Side-chain replacements in a minibinder against BssR

The target was the biofilm regulator BssR from Shigella flexneri.

Target sequence: MFVDRQRIDLLNRLIDARVDLAAYVQLRKAKGYMSVSESNHLRDNFFKLNRELHDKSLRLNLHLDQEEWSALHHAEEALATAAVCLMSGHHDCPTVITVNADKLENCLMSLTLSIQSLQKHAMLEKA

Starting binder sequence: SLSDDEKDLLAYEIAKEQVKKAKTKEEKREVIREMAKIPAEGTNVSKEDADNAKNNAIEQVDSGEWDDDLLLFFLYVLLLLILRN

This is the structural model for those sequences.
Amino acid sequence: MFVDRQRIDLLNRLIDARVDLAAYVQLRKAKGYMSVSESNHLRDNFFKLNRELHDKSLRLNLHLDQEEWSALHHAEEALATAAVCLMSGHHDCPTVITVNADKLENCLMSLTLSIQSLQKHAMLEKA
Amino acid sequence: SLSDDEKDLLAYEIAKEQVKKAKTKEEKREVIREMAKIPAEGTNVSKEDADNAKNNAIEQVDSGEWDDDLLLFFLYVLLLLILRN
């Protein structure tokens, strides 16, 4: 089956998303605002990843244990919440957005925990 | 009651139907307005966040920056957050 390769690919996509979100949050906290372009680019990536997670979740359903399912659903929710947050900020001018950094940091933490849970299962050897 | 997996499937099917029905920019704006009215009661999406996201999404549709896939992803994400609450 393709389950192990699909899990590894999925995990790598989640790790990349986490890196991008962490970088965004760090810059947002340092500057106090972000460009609309940066925020929209990250939002679009999270939109697409969230849809891909949904599709892979369906194909992996037969092989996921309860903890893996829970981790995937939490990752989907974190990405969805982050995507809405990235487009829900205040605009002082058309090119600048001030997003809720605390909410994004909560999303980052949830995504990190989901990745850690999936990493634990990816490290388990086949019996 | 519905499991989280069933809620996600429902959210996706509703979002697909809404995008299929919304062929013009005006129809897309109306779909966005209706979905953003779904209350933030008991969700992580406040009324202010929903209103801001609505206005941003309408602007993206009006400018032509959003294709049907991005509209679909936006509606799916909103419905996912609402139904899972």
């Amino acid at each position: 089956m393709f389950v192990d390769r699909q899990r590894i690919d999925l995990l790598n996509r989640l790790i990349d998303a986490r890196v991008d979100l962490a970088a965004y949050v760090q810059l947002r906290k340092a500057k106090g605002y972000m460009s609309v372009s940066e925020s929209n680019h990250l939002r679009d990536n999270f939109f697409k990843l969230n849809r891909e997670l949904h599709d892979k979740s369906l194909r992996l359903n037969l092989h996921l244990d309860q903890e893996e399912w829970s981790a995937l659903h939490h990752a989907e929710e974190a990405l969805a919440t982050a995507a809405v947050c990235l487009m829900s900020g205040h605009h002082d001018c058309p090119t600048v957005i001030t997003v809720n950094a605390d909410k994004l940091e909560n999303c980052l933490m949830s995504l990190t925990l989901s990745i850690q849970s999936l990493q634990k299962h990816a490290m388990l050897e086949k019996a | 009651s519905l499991s989280d997996d069933e809620k996600d499937l429902l959210a996706y099917e509703i979002a697909k139907e809404q995008v299929k029905k919304a062929k013009t920019k005006e129809e897309k704006r109306e779909v966005i307005r209706e979905m953003a009215k779904i209350p933030a009661e008991g969700t992580n999406v406040s009324k202010e966040d929903a209103d801001n996201a609505k206005n941003n999404a309408i602007e993206q549709v009006d400018s032509g920056e959003w294709d049907d896939d991005l509209l679909l992803f936006f509606l799916y994400v909103l419905l996912l957050l609402i139904l899972r609450n």

All structures and outcomes described here are computed predictions, and none has been checked by experiment.

1. Y12M + D49T scored far below the starting design, which remained the template. Binder Y12, in helix 1, had hydrogen-bonded to target R51, while binder D49, in helix 3, had contacted target S88 and formed a salt bridge with K103. The variant could not be placed reliably on the target. Methionine lacks the tyrosine hydroxyl and threonine lacks the negative charge, so either loss may have mattered.

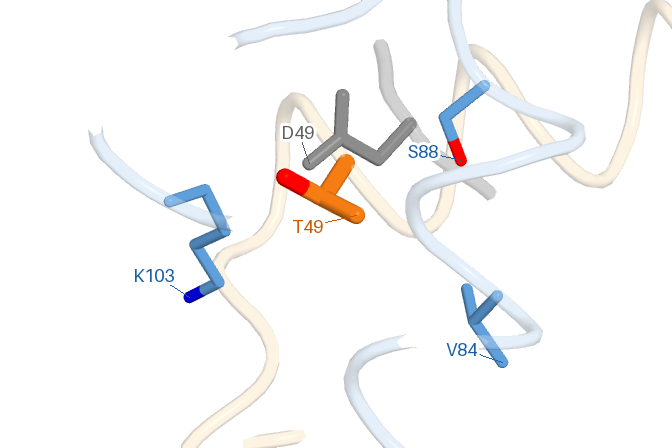
D49T beside target V84, S88 and K103, with the old side chain in gray, the new one in orange and target residues in blue. In every panel, a dashed line is a polar contact in that particular model; some don't hold up in repeat predictions, and the text doesn't count them.

2. With A57W + W66V, the modelled interaction became much weaker, and neither replacement was kept. Binder W66, in the loop before helix 4, had rested against target R43 and M87, whereas A57 in helix 3 had only grazed M87. No dependable binding arrangement emerged. A tryptophan at position 57 apparently could not stand in for the one removed, and may have added crowding of its own.

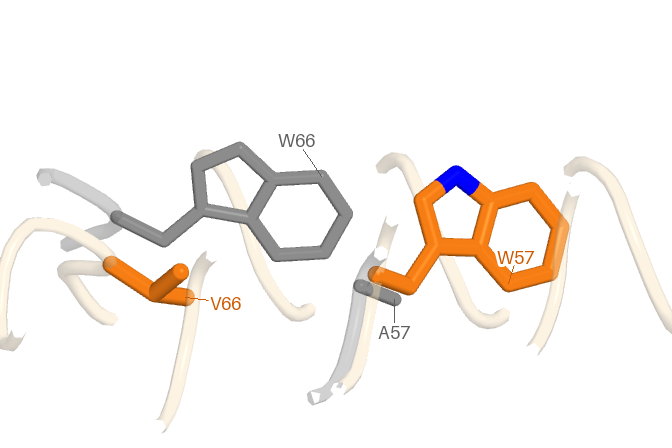
A57W + W66V, with the old binder laid onto the new pose and no target residue near enough to be drawn.

3. W66A alone also ranked far lower than the template and was discarded. The binder's position became uncertain, leaving no new contacts to assess. This step isolated position 66: a methyl group cannot cover target R43 and M87 as an indole ring does, which suggests that the large loop side chain helped to seat the binder.

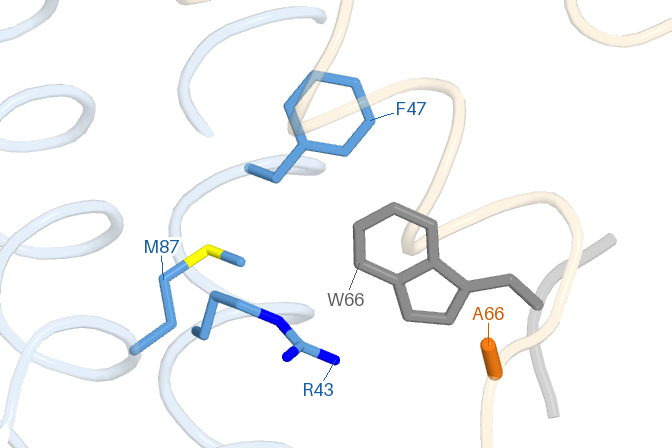
W66A with target R43, F47 and M87.

4. The N56D variant was expected to be a much weaker binder, so the template stayed unchanged. Binder N56, in helix 3, had lain against target M87, but the aspartate variant had no well-defined docking position. The two side chains are nearly the same shape, so the added charge or the lost hydrogen-bond donor was the likely cost.

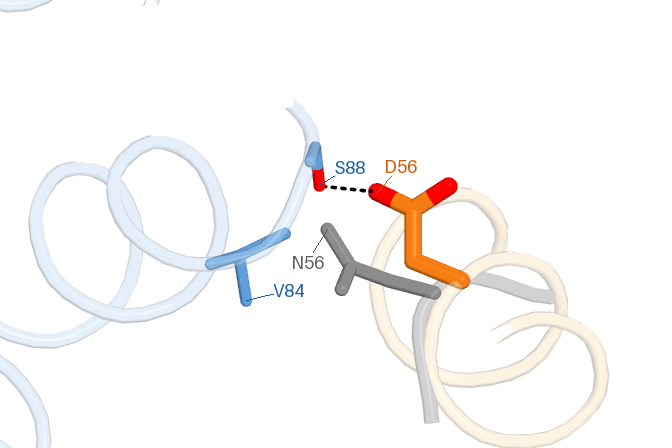
N56D with target V84 and S88, the old binder laid onto the new pose.

5. N52L + V77L scored far below the template and was dropped. In helix 3, binder N52 had hydrogen-bonded to the backbone of target S88; in helix 4, binder V77 had fitted against target F47 and A80. The new complex was too uncertain to interpret. Leucine cannot make that side-chain hydrogen bond and branches differently from valine, but the two effects were not separated.

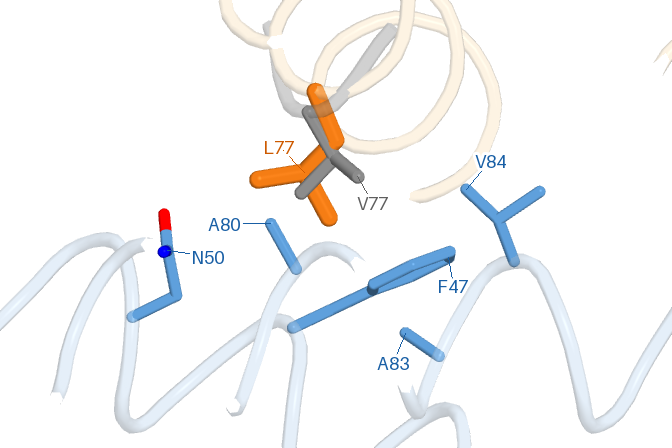
V77L among target F47, N50, A80, A83 and V84.

6. D8H + L81H greatly weakened the modelled interaction, leaving the starting design as the template. Binder D8, in helix 1, had sat near the similarly charged target E76, and binder L81, in helix 4, had covered target A80, T81 and V84. No reliable placement was found. Any relief of repulsion may have been outweighed by putting a polar ring on a largely nonpolar patch, although neither replacement was tried alone.

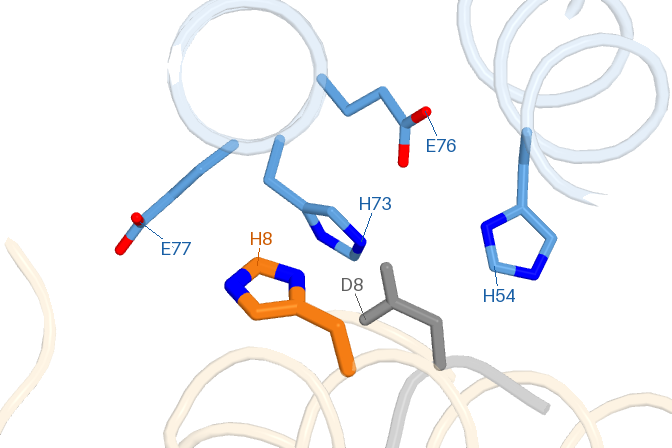
D8H with target H54, H73, E76 and E77.

7. D5E + F73G ranked higher and became the template. Binder D5, in helix 1, had leaned on target W69, which E5 only brushed. Binder F73, in helix 4, had pressed against target F47, K48 and R51, and glycine gave up nearly all of that contact. Target R51 lost its hydrogen bond to binder Y12 but gained a salt bridge with D69 and packing from L72, while binder Q60 hydrogen-bonded to target R43. Removing the ring plausibly let R51 reach better partners, though the gain cannot be assigned to either replacement alone.

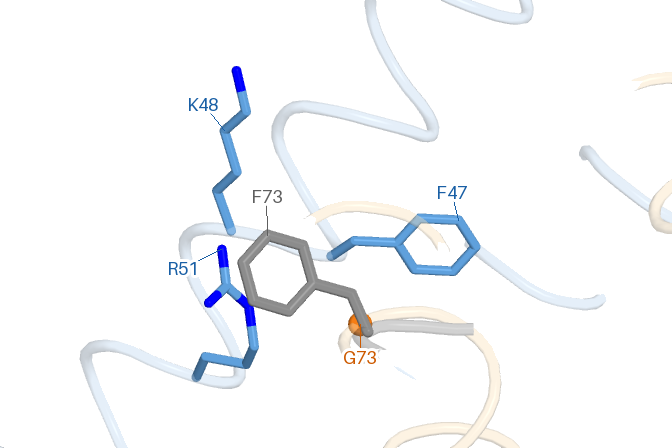
F73G facing target F47, K48 and R51.

8. N56F + R84N scored far below the new template and was not retained. Binder F56 touched target N40, R43 and M87 but lacked the hydrogen bond from N56 to the M87 backbone. At the end of helix 4, binder R84 had formed salt bridges with target E76 and E77; the shorter, neutral N84 made only a hydrogen bond to H73. Binder W66 also lost its packing on target R43 and M87. New hydrogen bonds from helix 1 evidently did not compensate, and either replacement could have been responsible.

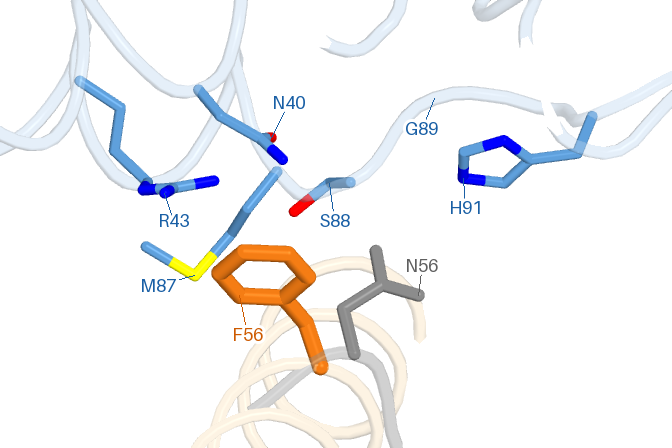
N56F with target N40, R43, M87, S88, G89 and H91.

9. L9E left the ranking essentially unchanged and was not carried forward. Both leucine and glutamate at this helix 1 position made only marginal contact with target H54. Elsewhere, binder Y12 regained its hydrogen bond to target R51, and binder V77 lost contact with target N50. The position seemed peripheral enough to tolerate a charge.

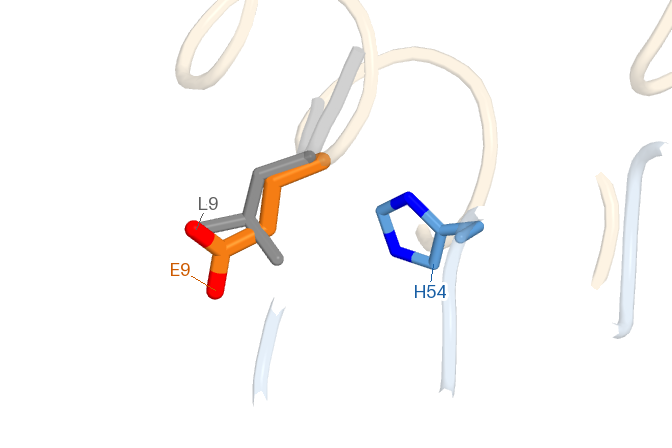
L9E near target H54.

10. N52Y made the modelled interaction slightly stronger and was taken into the template. The binder's tyrosine gave up the asparagine's hydrogen bond to the target S88 backbone, but lay against both S88 and H90. New hydrogen bonds joined binder N56 to the target G89 backbone and binder W66 to target D44, and binder L70 reached target K48. The longer aromatic side chain may have helped by extending the interface onto the neighbouring target strand.

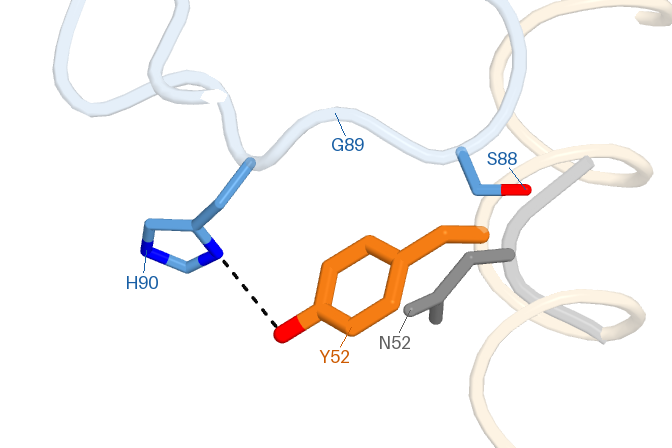
N52Y beside target S88, G89 and H90.

11. L9E, repeated on the template containing Y52, again scored about level and was left out. As before, neither side chain did more than skim target H54. Binder L81 gained contact with target T81, while binder D4 and Q60 lost contacts with target H73 and R43, respectively. Two neutral results suggested that glutamate offered no advantage here.

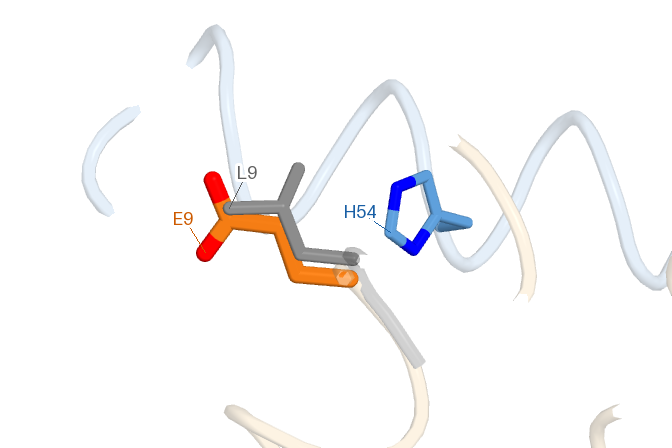
L9E in the Y52 template, with target H54.

12. P39L ranked slightly higher, and this variant became the template. Binder P39, in helix 2, had made no consistent contact with the target, and leucine only just reached target V84. Binder D4 meanwhile lost its contacts with target H73. These changes did not explain the gain; one possibility is that leucine, with its backbone amide hydrogen, suited the helix better than proline.

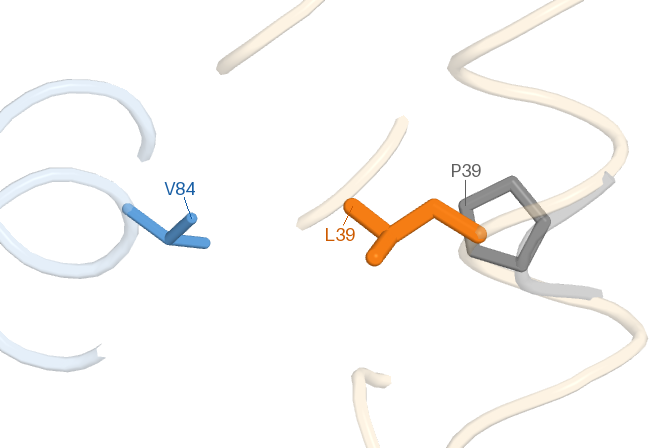
P39L near target V84.

13. V77I was expected to bind about as well as the template, which kept its valine. Both binder side chains contacted target F47 and A80, with isoleucine exchanging N50 for A83. Several small contacts appeared elsewhere, while others, including that of binder Y52 with target H90, disappeared. The site apparently had room for a slightly larger beta-branched residue without rewarding it.

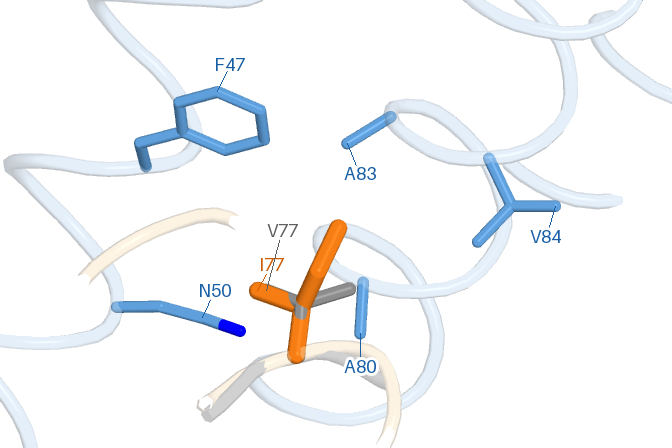
V77I among target F47, N50, A80, A83 and V84.

14. E5W made no appreciable difference to the modelled interaction and was not adopted. Binder E5 rested on target W69 in this template, and tryptophan did the same. Binder D4 and N56 gained hydrogen bonds to target H73 and H91, respectively, while binder D69 lost packing against target R51. The tolerance of such different side chains suggested that this edge contact depended little on size or charge.

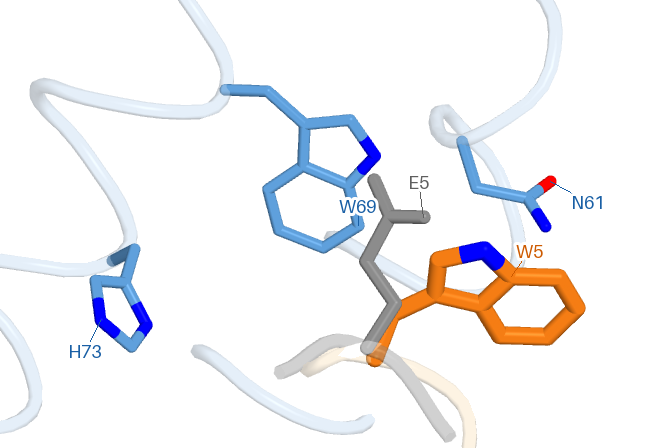
E5W with target N61, W69 and H73.

15. F74Y ranked alongside the template and did not displace it. In binder helix 4, either ring lay against target F47 and M87, and the added hydroxyl found no hydrogen-bond partner on the target. Binder N56 gained a hydrogen bond to target R43, but the salt bridge from binder D49 to target K103 was among the contacts lost. The shared aromatic ring was probably what mattered at this position.

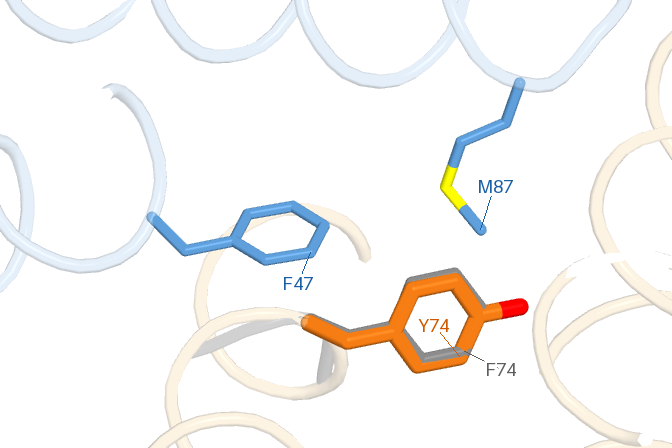
F74Y against target F47 and M87.

16. N56D scored slightly below the template, so asparagine was retained. Binder N56 had hydrogen-bonded to the backbone of target M87 and G89; aspartate instead touched M87 and formed a salt bridge with target R43. Binder D49, Y52 and A53 lost their respective contacts with target K103, H90 and M87. Aspartate cannot donate side-chain hydrogen bonds, and the new ion pair seemingly fell short of repaying the losses along helix 3. The penalty was much milder than in step 4, perhaps because the rest of this template held the binder in place better.

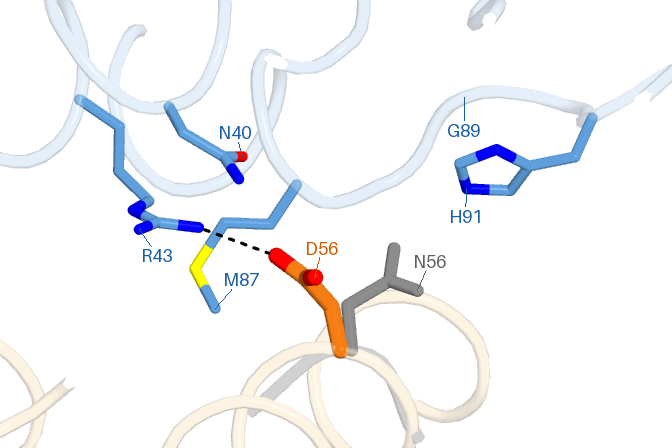
N56D with target N40, R43, M87, G89 and H91.

The best design was the template from step 12, carrying D5E + P39L + N52Y + F73G. It ranked far higher than the starting design, and its interface was predicted with confidence.

Final binder sequence: SLSDEEKDLLAYEIAKEQVKKAKTKEEKREVIREMAKILAEGTNVSKEDADYAKNNAIEQVDSGEWDDDLLLGFLYVLLLLILRN

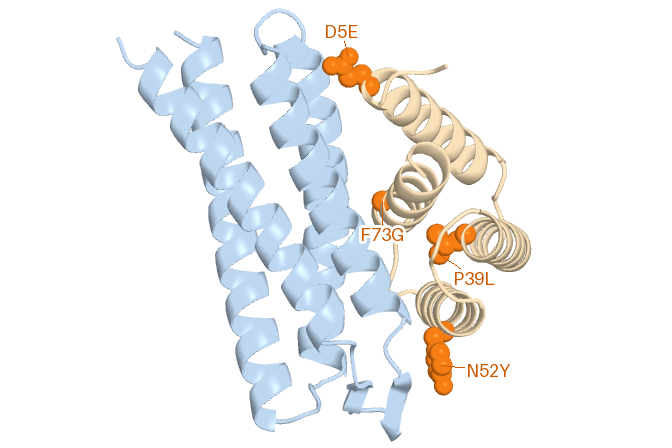
The whole final complex, with the target in pale blue, the binder in pale orange and the side chains that differ from the start as orange spheres.

Overall, the predictions favored a binder that covered target F47, A80, V84 and M87 with nonpolar side chains: tryptophan at position 66, an aromatic ring at 74, valine or isoleucine at 77, and leucine at 81. Around this patch, complementary charges paired binder D49 with target K103, binder D69 with target R51, and binder R84 with target E76 and E77, while binder Y76 hydrogen-bonded to target H54. Support for these polar pairs and for L81 came from contacts or combined replacements only. Along target M87 to H90, the models preferred a neutral hydrogen-bonding amide at binder position 56 and, slightly, tyrosine at 52. They also favored glycine at 73 together with glutamate at 5, and gave leucine a small edge over proline at 39, whereas E5W and L9E made little difference.

The predictions argued most directly against shrinking W66 or placing aspartate at 56. Paired replacements that removed the charge at 49 or 84, or made 81 polar, also fared poorly. Added bulk was no dependable route to a stronger predicted interaction, as the clearest gain came in a step that removed an aromatic ring from the interface.